# Fitting a nanobody to a thioredoxin-like fold

The surface this nanobody covers is mostly exposed loop, rich in glycine, proline and hydrophobic side chains, with tyrosines on the neighboring helices. It belongs to a thioredoxin-like fold domain-containing protein from Sulfuriferula. All structures and binding outcomes here come from computation, and none has been measured in the lab.

Target sequence: MKLTALFLMGILAWTGLSPARAATPNVPYSTNLKADAELAKSRGVPIMIMFGAPHCPYCERLLNEFLLPMRRNPEYAKKVLMRRVEVGSTQSLIDFDGKRTTQGDFARLHRIGLSPTIVVFDYRGNTVADPLVGLGPVDYYGGYLDAAIDAGLSKVASSKLAQRLN

Starting nanobody: QVQLQESGGGLVQPGGSLRLSCAASGSIFLLIYGGWYRQDPGKGRELVALIFNNGLTVYAGSVKGRFTISRDNAKNTVYLEMSSLKPEDTAVYYCNANIALSPSSMREFWGQGTQVTVSS

Here is the predicted structure of the unmutated complex.
């Protein structure tokens, strides 16, 4: 009887001590773009969405080599709100207008035909530049991400100035 | 099966012009980016120019203002117009392209190289 209780505690302790794989901080999937837009507006930043797919090696490279390092850098926290949307997913999503849709239907609306694709939006849900389709060489792609983010920051700043003048 | 076909190299005098072409053939969903690297004997490859599918371009500082990269998406072809050529531009020029084979599968491809020689 005492050995059975130690065996059960040992099993529970062993299963409870099995480390869950430490989750690498990731770019969150959006569930509500209207709420994301309100947050982005309050921070004065654009929203950058990575459209990706499961089992997509180039999506993983874009995340690991660019977006995750940028997300850990406090300078980028002041410049951009990052989100993911999964192409072809039936997972629920509230769009920029507050309308219920899916992640897959939102990607289709934006004509996302290839993963990964980066699109930068202002907090009104308007695109600020042409999509960045695919991935570039490591030495040069970061500059195109920065240019898209900076275009979004400029558009957001101009929109706030226009609102003050009205 | 995707292959890159390069053309347009050769011998030219200083100040001259050449046009390089790189055509991707095979089953291609999208040409993501294309361009050229160049290599002197015994050295590593250096970037010359790249063009992305949305028209964004990158140039090496040594060629900016003299070289122009362009693309024809209907032909899956990238062009490098080289003008005001200098002896320092003498190299083997390699076409480089990243090509989507499907909506979620892409690979990098290299051409065989095209000799460009600039000398009197």
């Amino acid at each position: 009887m005492k050995l059975t209780a130690l065996f059960l505690m040992g099993i529970l302790a062993w299963t409870g001590l099995s480390p869950a794989r430490a989750a690498t901080p990731n770019v969150p999937y959006s569930t509500n773009l209207k709420a994301d837009a309100e947050l982005a507006k309050s921070r004065g930043v654009p929203i950058m969405i990575m459209f990706g797919a499961p089992h997509c090696p180039y999506c993983e490279r874009l995340l690991n080599e660019f977006l995750l390092p940028m997300r850990r850098n406090p300078e980028y926290a002041k410049k951009v709100l990052m989100r993911r949307v999964e192409v072809g997913s039936t997972q629920s999503l509230i769009d920029f207008d507050g309308k219920r849709t899916t992640q897959g239907d939102f990607a289709r609306l934006h004509r996302i035909g290839l993963s990964p694709t980066i699109v930068v939006f202002d907090y009104r849900g308007n695109t600020v530049a042409d999509p960045l389709v695919g991935l570039g060489p490591v030495d040069y792609y970061g500059g195109y991400l920065d240019a898209a983010i900076d275009a979004g920051l400029s558009k957001v700043a101009s929109s706030k100035l226009a609102q003050r003048l009205n | 099966q995707v292959q890159l076909q390069e053309s347009g190299g050769g011998l030219v005098q200083p100040g001259g012009s050449l046009r390089l072409s790189c055509a991707a053939s095979g089953s291609i969903f999208l040409l993501i980016y294309g361009g050229w690297y160049r290599q002197d004997p015994g050295k590593g490859r250096e970037l010359v120019a790249l063009i992305f599918n949305n028209g964004l371009t990158v140039y090496a500082g040594s060629v900016k203002g003299r070289f122009t990269i362009s693309r024809d998406n209907a032909k899956n072809t990238v062009y490098l117009e080289m003008s005001s050529l200098k002896p320092e531009d003498t190299a083997v020029y390699y076409c480089n392209a990243n090509i989507a084979l499907s909506p979620s599968s892409m690979r990098e491809f290299w051409g065989q190289g095209t000799q460009v020689t600039v000398s009197s």

Numbering runs sequentially along each chain and follows no antibody scheme. At the start, the binder's CDR1 loop lies over the target's Leu114 and Pro137, CDR2 reaches Tyr140 and Tyr144, and CDR3 meets Tyr58 and Ser115. Each round makes substitutions in the incumbent, the best design so far, and is judged against it.

## Round 1: Leu56Met/Pro103Ser

What do a more flexible side chain in CDR2 and the removal of a CDR3 proline bring? A large predicted gain, and a new incumbent.

The binder's Met56 rests against target Tyr144, as leucine did, and Ser103 keeps the backbone-to-backbone hydrogen bond with target Ser115. The new contacts arise in CDR1, where Leu30 reaches target Val133 and Ile32 reaches target Gly134. The binder may be settling more snugly, but neither substitution can be credited alone.

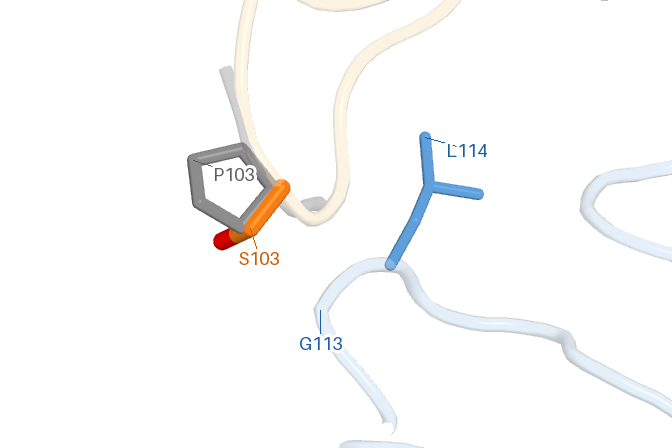
Pro103Ser near target Gly113 and Leu114, with the old side chain gray, the new one orange and target residues blue. Dashes in these pictures mark polar contacts in a single prediction; the text follows the consensus of the predictions, so the two can differ.

## Round 2: Met106Gln

How does an amide fare in place of this CDR3 methionine? It comes out ahead in the prediction and is carried forward.

Methionine lay against the target's Tyr58, Leu114 and Gly134. Glutamine trades Leu114 for Leu135 and hydrogen-bonds to that residue's backbone. Similar in length to methionine, it can fill the space while satisfying a polar group, which probably explains the gain.

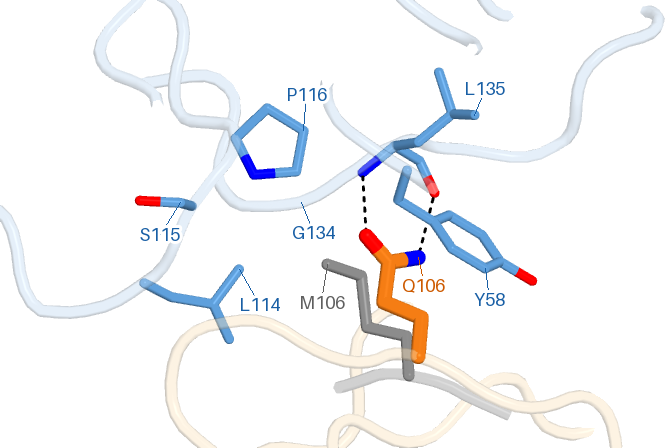
Met106Gln among target Tyr58, Leu114, Gly134 and Leu135.

## Round 3: Asn54Arg/Arg107Glu

What follows from adding a positive charge in CDR2 and reversing one in CDR3? The design ranks higher and becomes the incumbent.

Asn54 only grazed target residues Asp130 to Leu132, and Arg54 holds no lasting contact. Position 107 brushes target Tyr58 before and after. Elsewhere, the binder's Phe52 leaves target Leu132 for Pro137 and Tyr141, while Met56 picks up Leu132. Any benefit seems indirect and cannot be assigned to either charge.

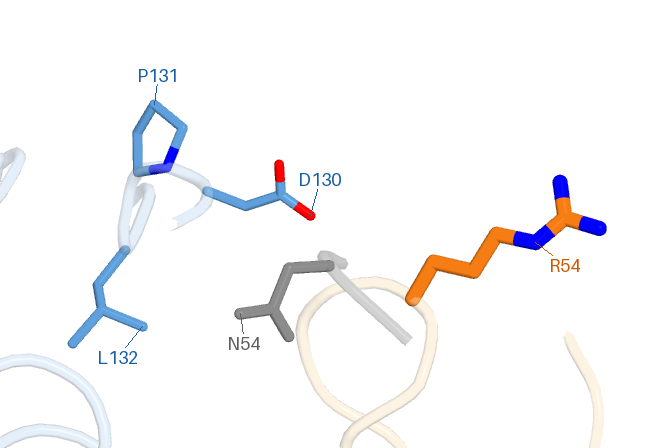
Asn54Arg beside target Asp130, Pro131 and Leu132.

## Round 4: Ser104Val

Does a greasier side chain matter at this CDR3 position? The prediction stays about level, so the incumbent remains.

Serine and valine both sit against target Cys56. The contact appears to need neither a hydroxyl nor extra hydrophobic surface.

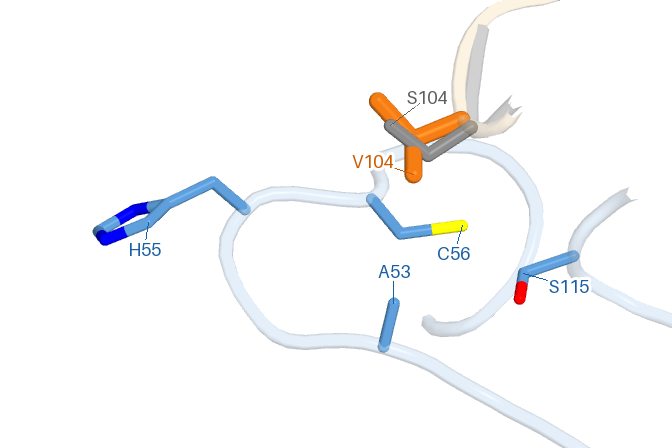
Ser104Val near target Ala53, His55, Cys56 and Ser115.

## Round 5: Ile32Ala

What happens when this CDR1 side chain shrinks to a methyl group? The design ranks about the same, and Ile32 stays.

Alanine gives up isoleucine's contacts with target Leu114 and Gly134. Meanwhile the binder's Phe52 gains the target's Leu132, Gly134 and Leu135, which may compensate.

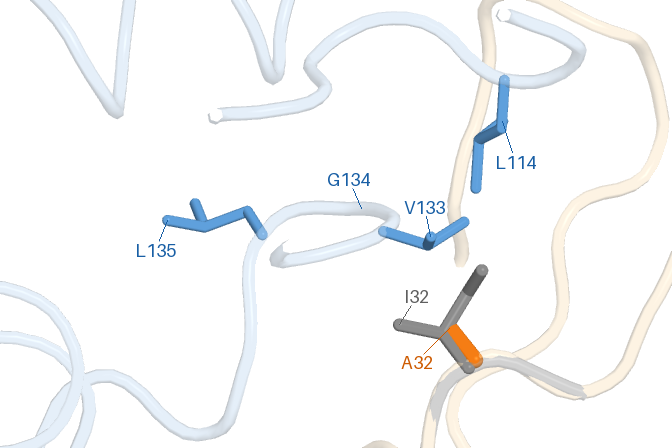
Ile32Ala facing target Leu114, Val133, Gly134 and Leu135.

## Round 6: Ile32Tyr/Gln106Met

How about an aromatic ring in CDR1, with methionine back in CDR3? The result is a large predicted loss, and the pair is dropped.

The binder can no longer be placed reliably, so there are no new contacts to read. Tyrosine might crowd the gap between target Leu114 and Gly134, and methionine cannot make glutamine's hydrogen bond to target Leu135. This round cannot separate the two.

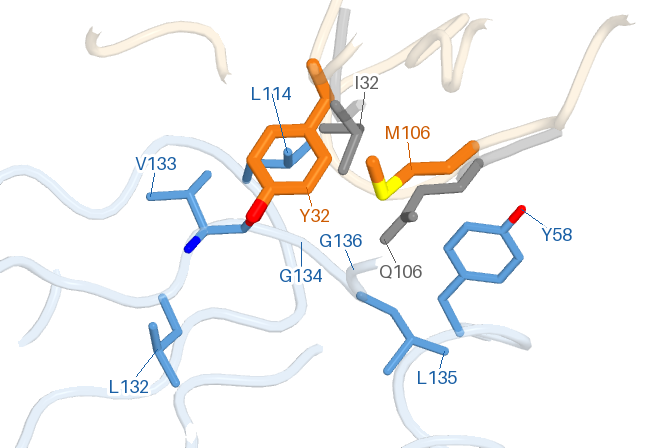
Ile32Tyr/Gln106Met with target Tyr58, Leu114 and the Leu132 to Gly136 stretch.

## Round 7: Thr57Asn/Ser103Arg

What comes of an amide in CDR2 and a long, charged side chain in CDR3? No clear predicted change, and the incumbent holds.

Thr57 skimmed target Tyr144, while Asn57 has no stable partner. Arg103 keeps the backbone pairing with target Ser115 and adds a hydrogen bond to the backbone of Gly113. The binder's Arg54 and Met56 also gain hydrogen bonds, but Met56 loses its packing and Leu30 leaves target Leu114. These changes may simply cancel.

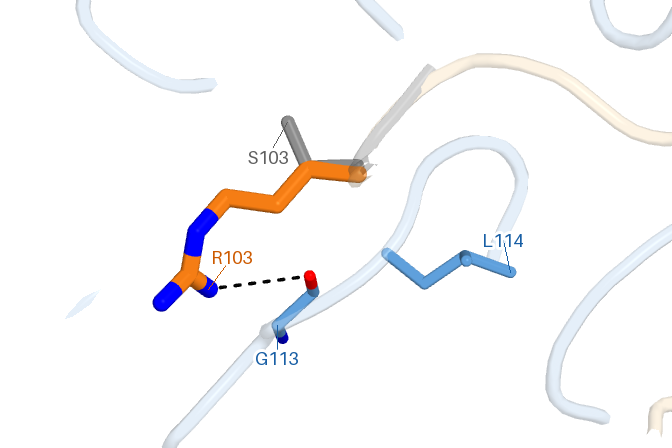
Ser103Arg next to target Gly113 and Leu114.

## Round 8: Leu50Asp/Ser102Tyr

Where do an acid in CDR2 and a tyrosine in CDR3 leave the design? Far behind in the prediction, so neither is kept.

Leu50 covered target Pro137 and Tyr140, and aspartate exchanges that for a hydrogen bond to Tyr144. Ser102 lightly touched target Leu114, whereas Tyr102 finds no lasting contact. The binder's Leu30 and Ser104 lose their packing too. Placing a charge on a hydrophobic patch is a plausible cost, though tyrosine may contribute.

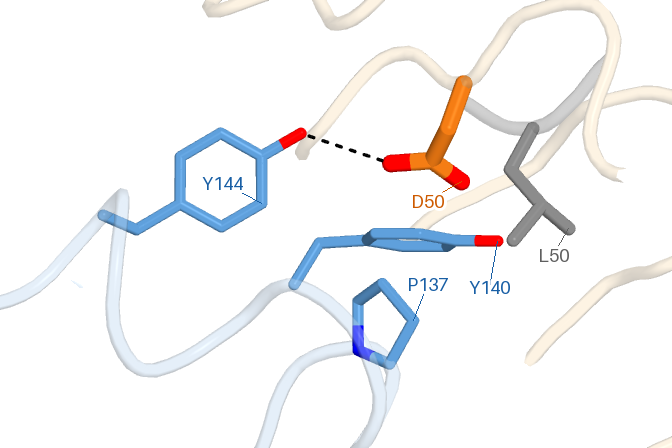
Leu50Asp by target Pro137, Tyr140 and Tyr144.

## Round 9: Val58Ile/Gln106Tyr

Is there room for larger side chains at these CDR2 and CDR3 positions? The design ranks far lower and is set aside.

In the incumbent, the binder's Val58 touches target Tyr140, and Gln106 fits between target Tyr58 and the Gly134–Leu135 backbone. The variant's placement is too uncertain to interpret. A rigid ring may suit glutamine's niche poorly, but isoleucine is not tested separately.

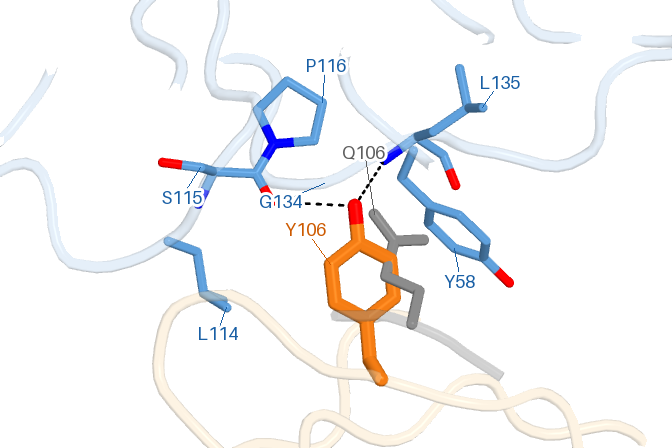
Gln106Tyr amid target Tyr58, Leu114, Gly134 and Leu135.

## Round 10: Leu30Phe/Phe52Ile

What if CDR1 gains a ring while CDR2 gives one up? That brings a predicted loss, and the incumbent stays.

Position 30 shifts from target Leu114 to Val133. Phe52 spanned the target's Val133, Gly136, Pro137, Tyr141 and Tyr144, but isoleucine retains only Pro137 and Tyr144. The binder's Asn53 also loses its hydrogen bond to the target's Val133 backbone. A branched side chain seems unable to cover this surface as a flat ring does, although Phe30 could share the cost.

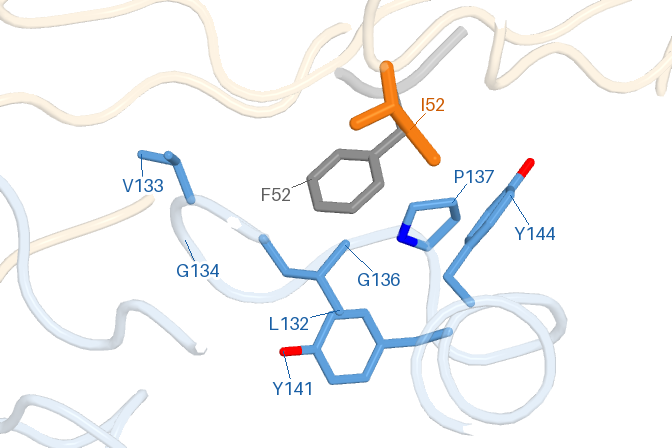
Phe52Ile with target Val133, Gly136, Pro137, Tyr141 and Tyr144.

## Round 11: Asn53Tyr/Gln106Met

How does the design respond when amides in CDR2 and CDR3 become more hydrophobic side chains? It falls well behind in the prediction and is discarded.

Tyr53 leans on target Val133 instead of hydrogen-bonding to its backbone. Met106 touches target Tyr58, Leu114 and Gly134, without the bond to Leu135. Packing apparently fails to replace these polar links, though the share of each is unknown.

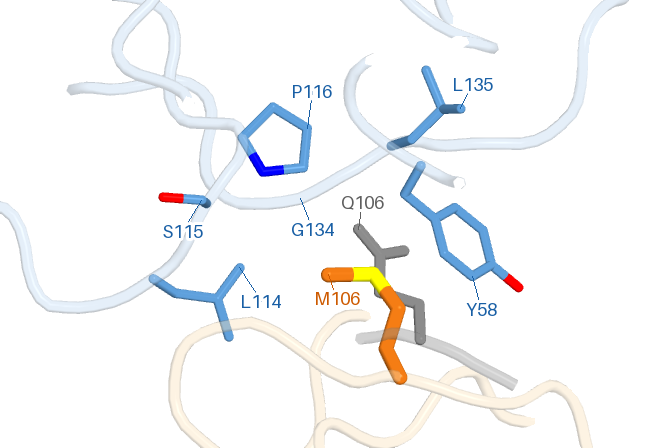
Gln106Met near target Tyr58, Leu114, Gly134 and Leu135.

## Round 12: Leu30Ile/Ala100Ile

What do isoleucines in CDR1 and CDR3 do? They produce a large predicted loss and are not retained.

The binder's Leu30 rested on target Leu114, which Ala100 just grazed. No dependable arrangement emerges for the variant. Crowding around Leu114 is conceivable, but the contacts cannot confirm it.

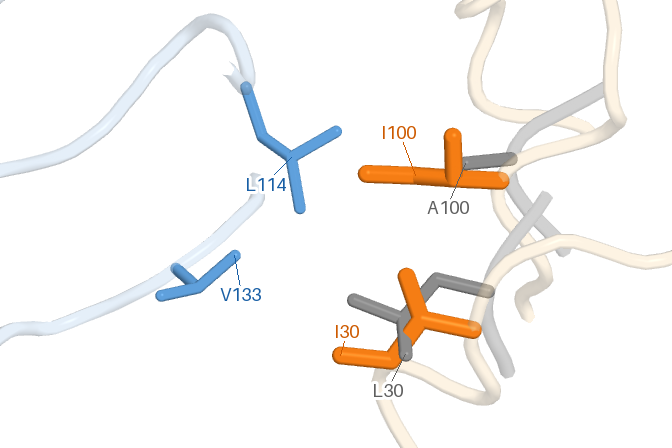
Leu30Ile/Ala100Ile around target Leu114 and Val133.

## Round 13: Phe52Leu/Val58Asn

Can leucine and asparagine stand in for these hydrophobic CDR2 residues? The pair ranks lower, leaving the incumbent in place.

Leu52 keeps only target Tyr144 from the ring's broad footprint, and the binder's position 58 moves from target Tyr140 to Tyr144. Asn53 again loses its hydrogen bond. The echo of round 10 suggests the ring matters, though both rounds include another substitution.

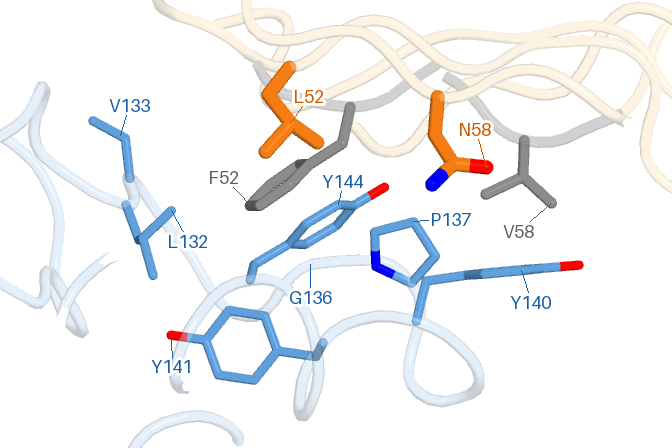
Phe52Leu/Val58Asn with target Val133, Pro137, Tyr140, Tyr141 and Tyr144.

## Round 14: Gln106Met

What does methionine do here on its own? The design comes out far behind in the prediction, so glutamine stays.

Met106 contacts target Tyr58 and Leu114 but lets go of Gly134 and Leu135, including the hydrogen bond. This supports the reading of round 2, and suggests methionine alone could account for much of the loss in rounds 6 and 11.

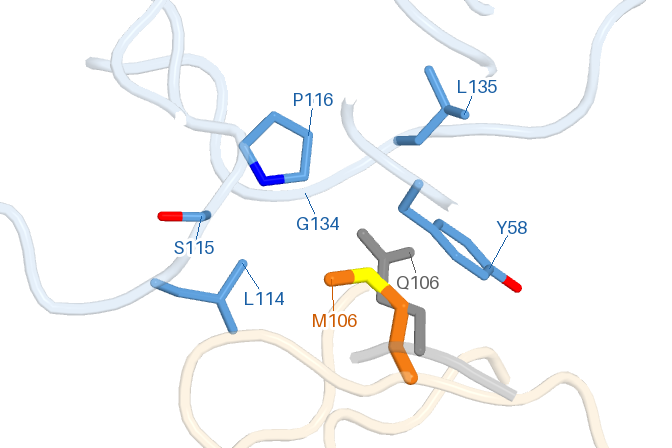
Gln106Met alone, beside target Tyr58, Leu114, Gly134 and Leu135.

## Round 15: Phe29Met/Tyr33Gln

How do flexible side chains compare with these CDR1 aromatics? They rank much lower and are left out.

Phe29 covered target Gly113 and Leu114, while methionine merely brushes Gly113. Tyr33 lay across target Gly136 and Pro137, and glutamine keeps only Pro137. Contacts from the binder's Leu30, Asn53 and Ser104 also vanish. Rings probably suit these flat, glycine-containing patches, though their separate roles are unresolved.

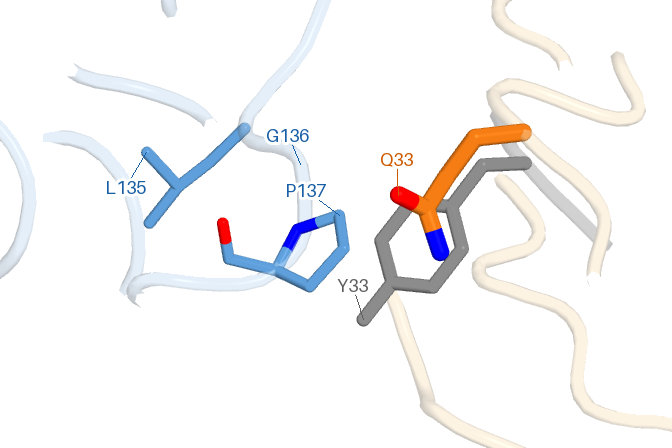
Tyr33Gln over target Leu135, Gly136 and Pro137.

## The final design

The best design is the incumbent from round 3, carrying Leu56Met/Pro103Ser/Met106Gln/Asn54Arg/Arg107Glu. It ranks far above the start, with a confidently predicted interface.

Final nanobody: QVQLQESGGGLVQPGGSLRLSCAASGSIFLLIYGGWYRQDPGKGRELVALIFNRGMTVYAGSVKGRFTISRDNAKNTVYLEMSSLKPEDTAVYYCNANIALSSSSQEEFWGQGTQVTVSS

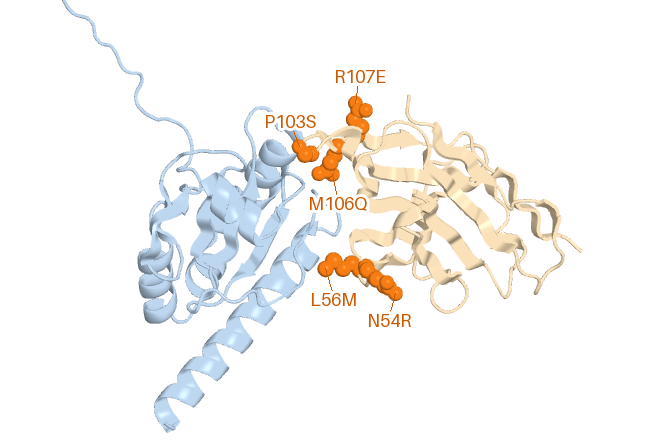
The final complex, with the target pale blue, the binder pale orange and side chains that differ from the start as orange spheres.

## What this target wants

The predictions favor hydrophobic cover combined with hydrogen bonds to exposed target backbone. The clearest preference is glutamine at binder position 106, bonding to the backbone of target Leu135. The binder's Asn53 does similar work at target Val133, and Asn98 bonds to target Tyr58. Position 103 pairs with target Ser115 through its backbone, whether it is proline, serine or arginine.

On evidence from paired substitutions, the predictions also favor aromatics at binder positions 29, 33 and 52. Aliphatic Leu30 covers target Leu114, while Leu50, Met56 and Val58 line the patch around target Pro137, Tyr140 and Tyr144. Alanine at binder position 32 and valine at 104 are tolerated.

The predictions argue most firmly against methionine at 106 and, more tentatively, against a charge at 50, tyrosine at 32, 53 or 106, and added bulk beside target Leu114.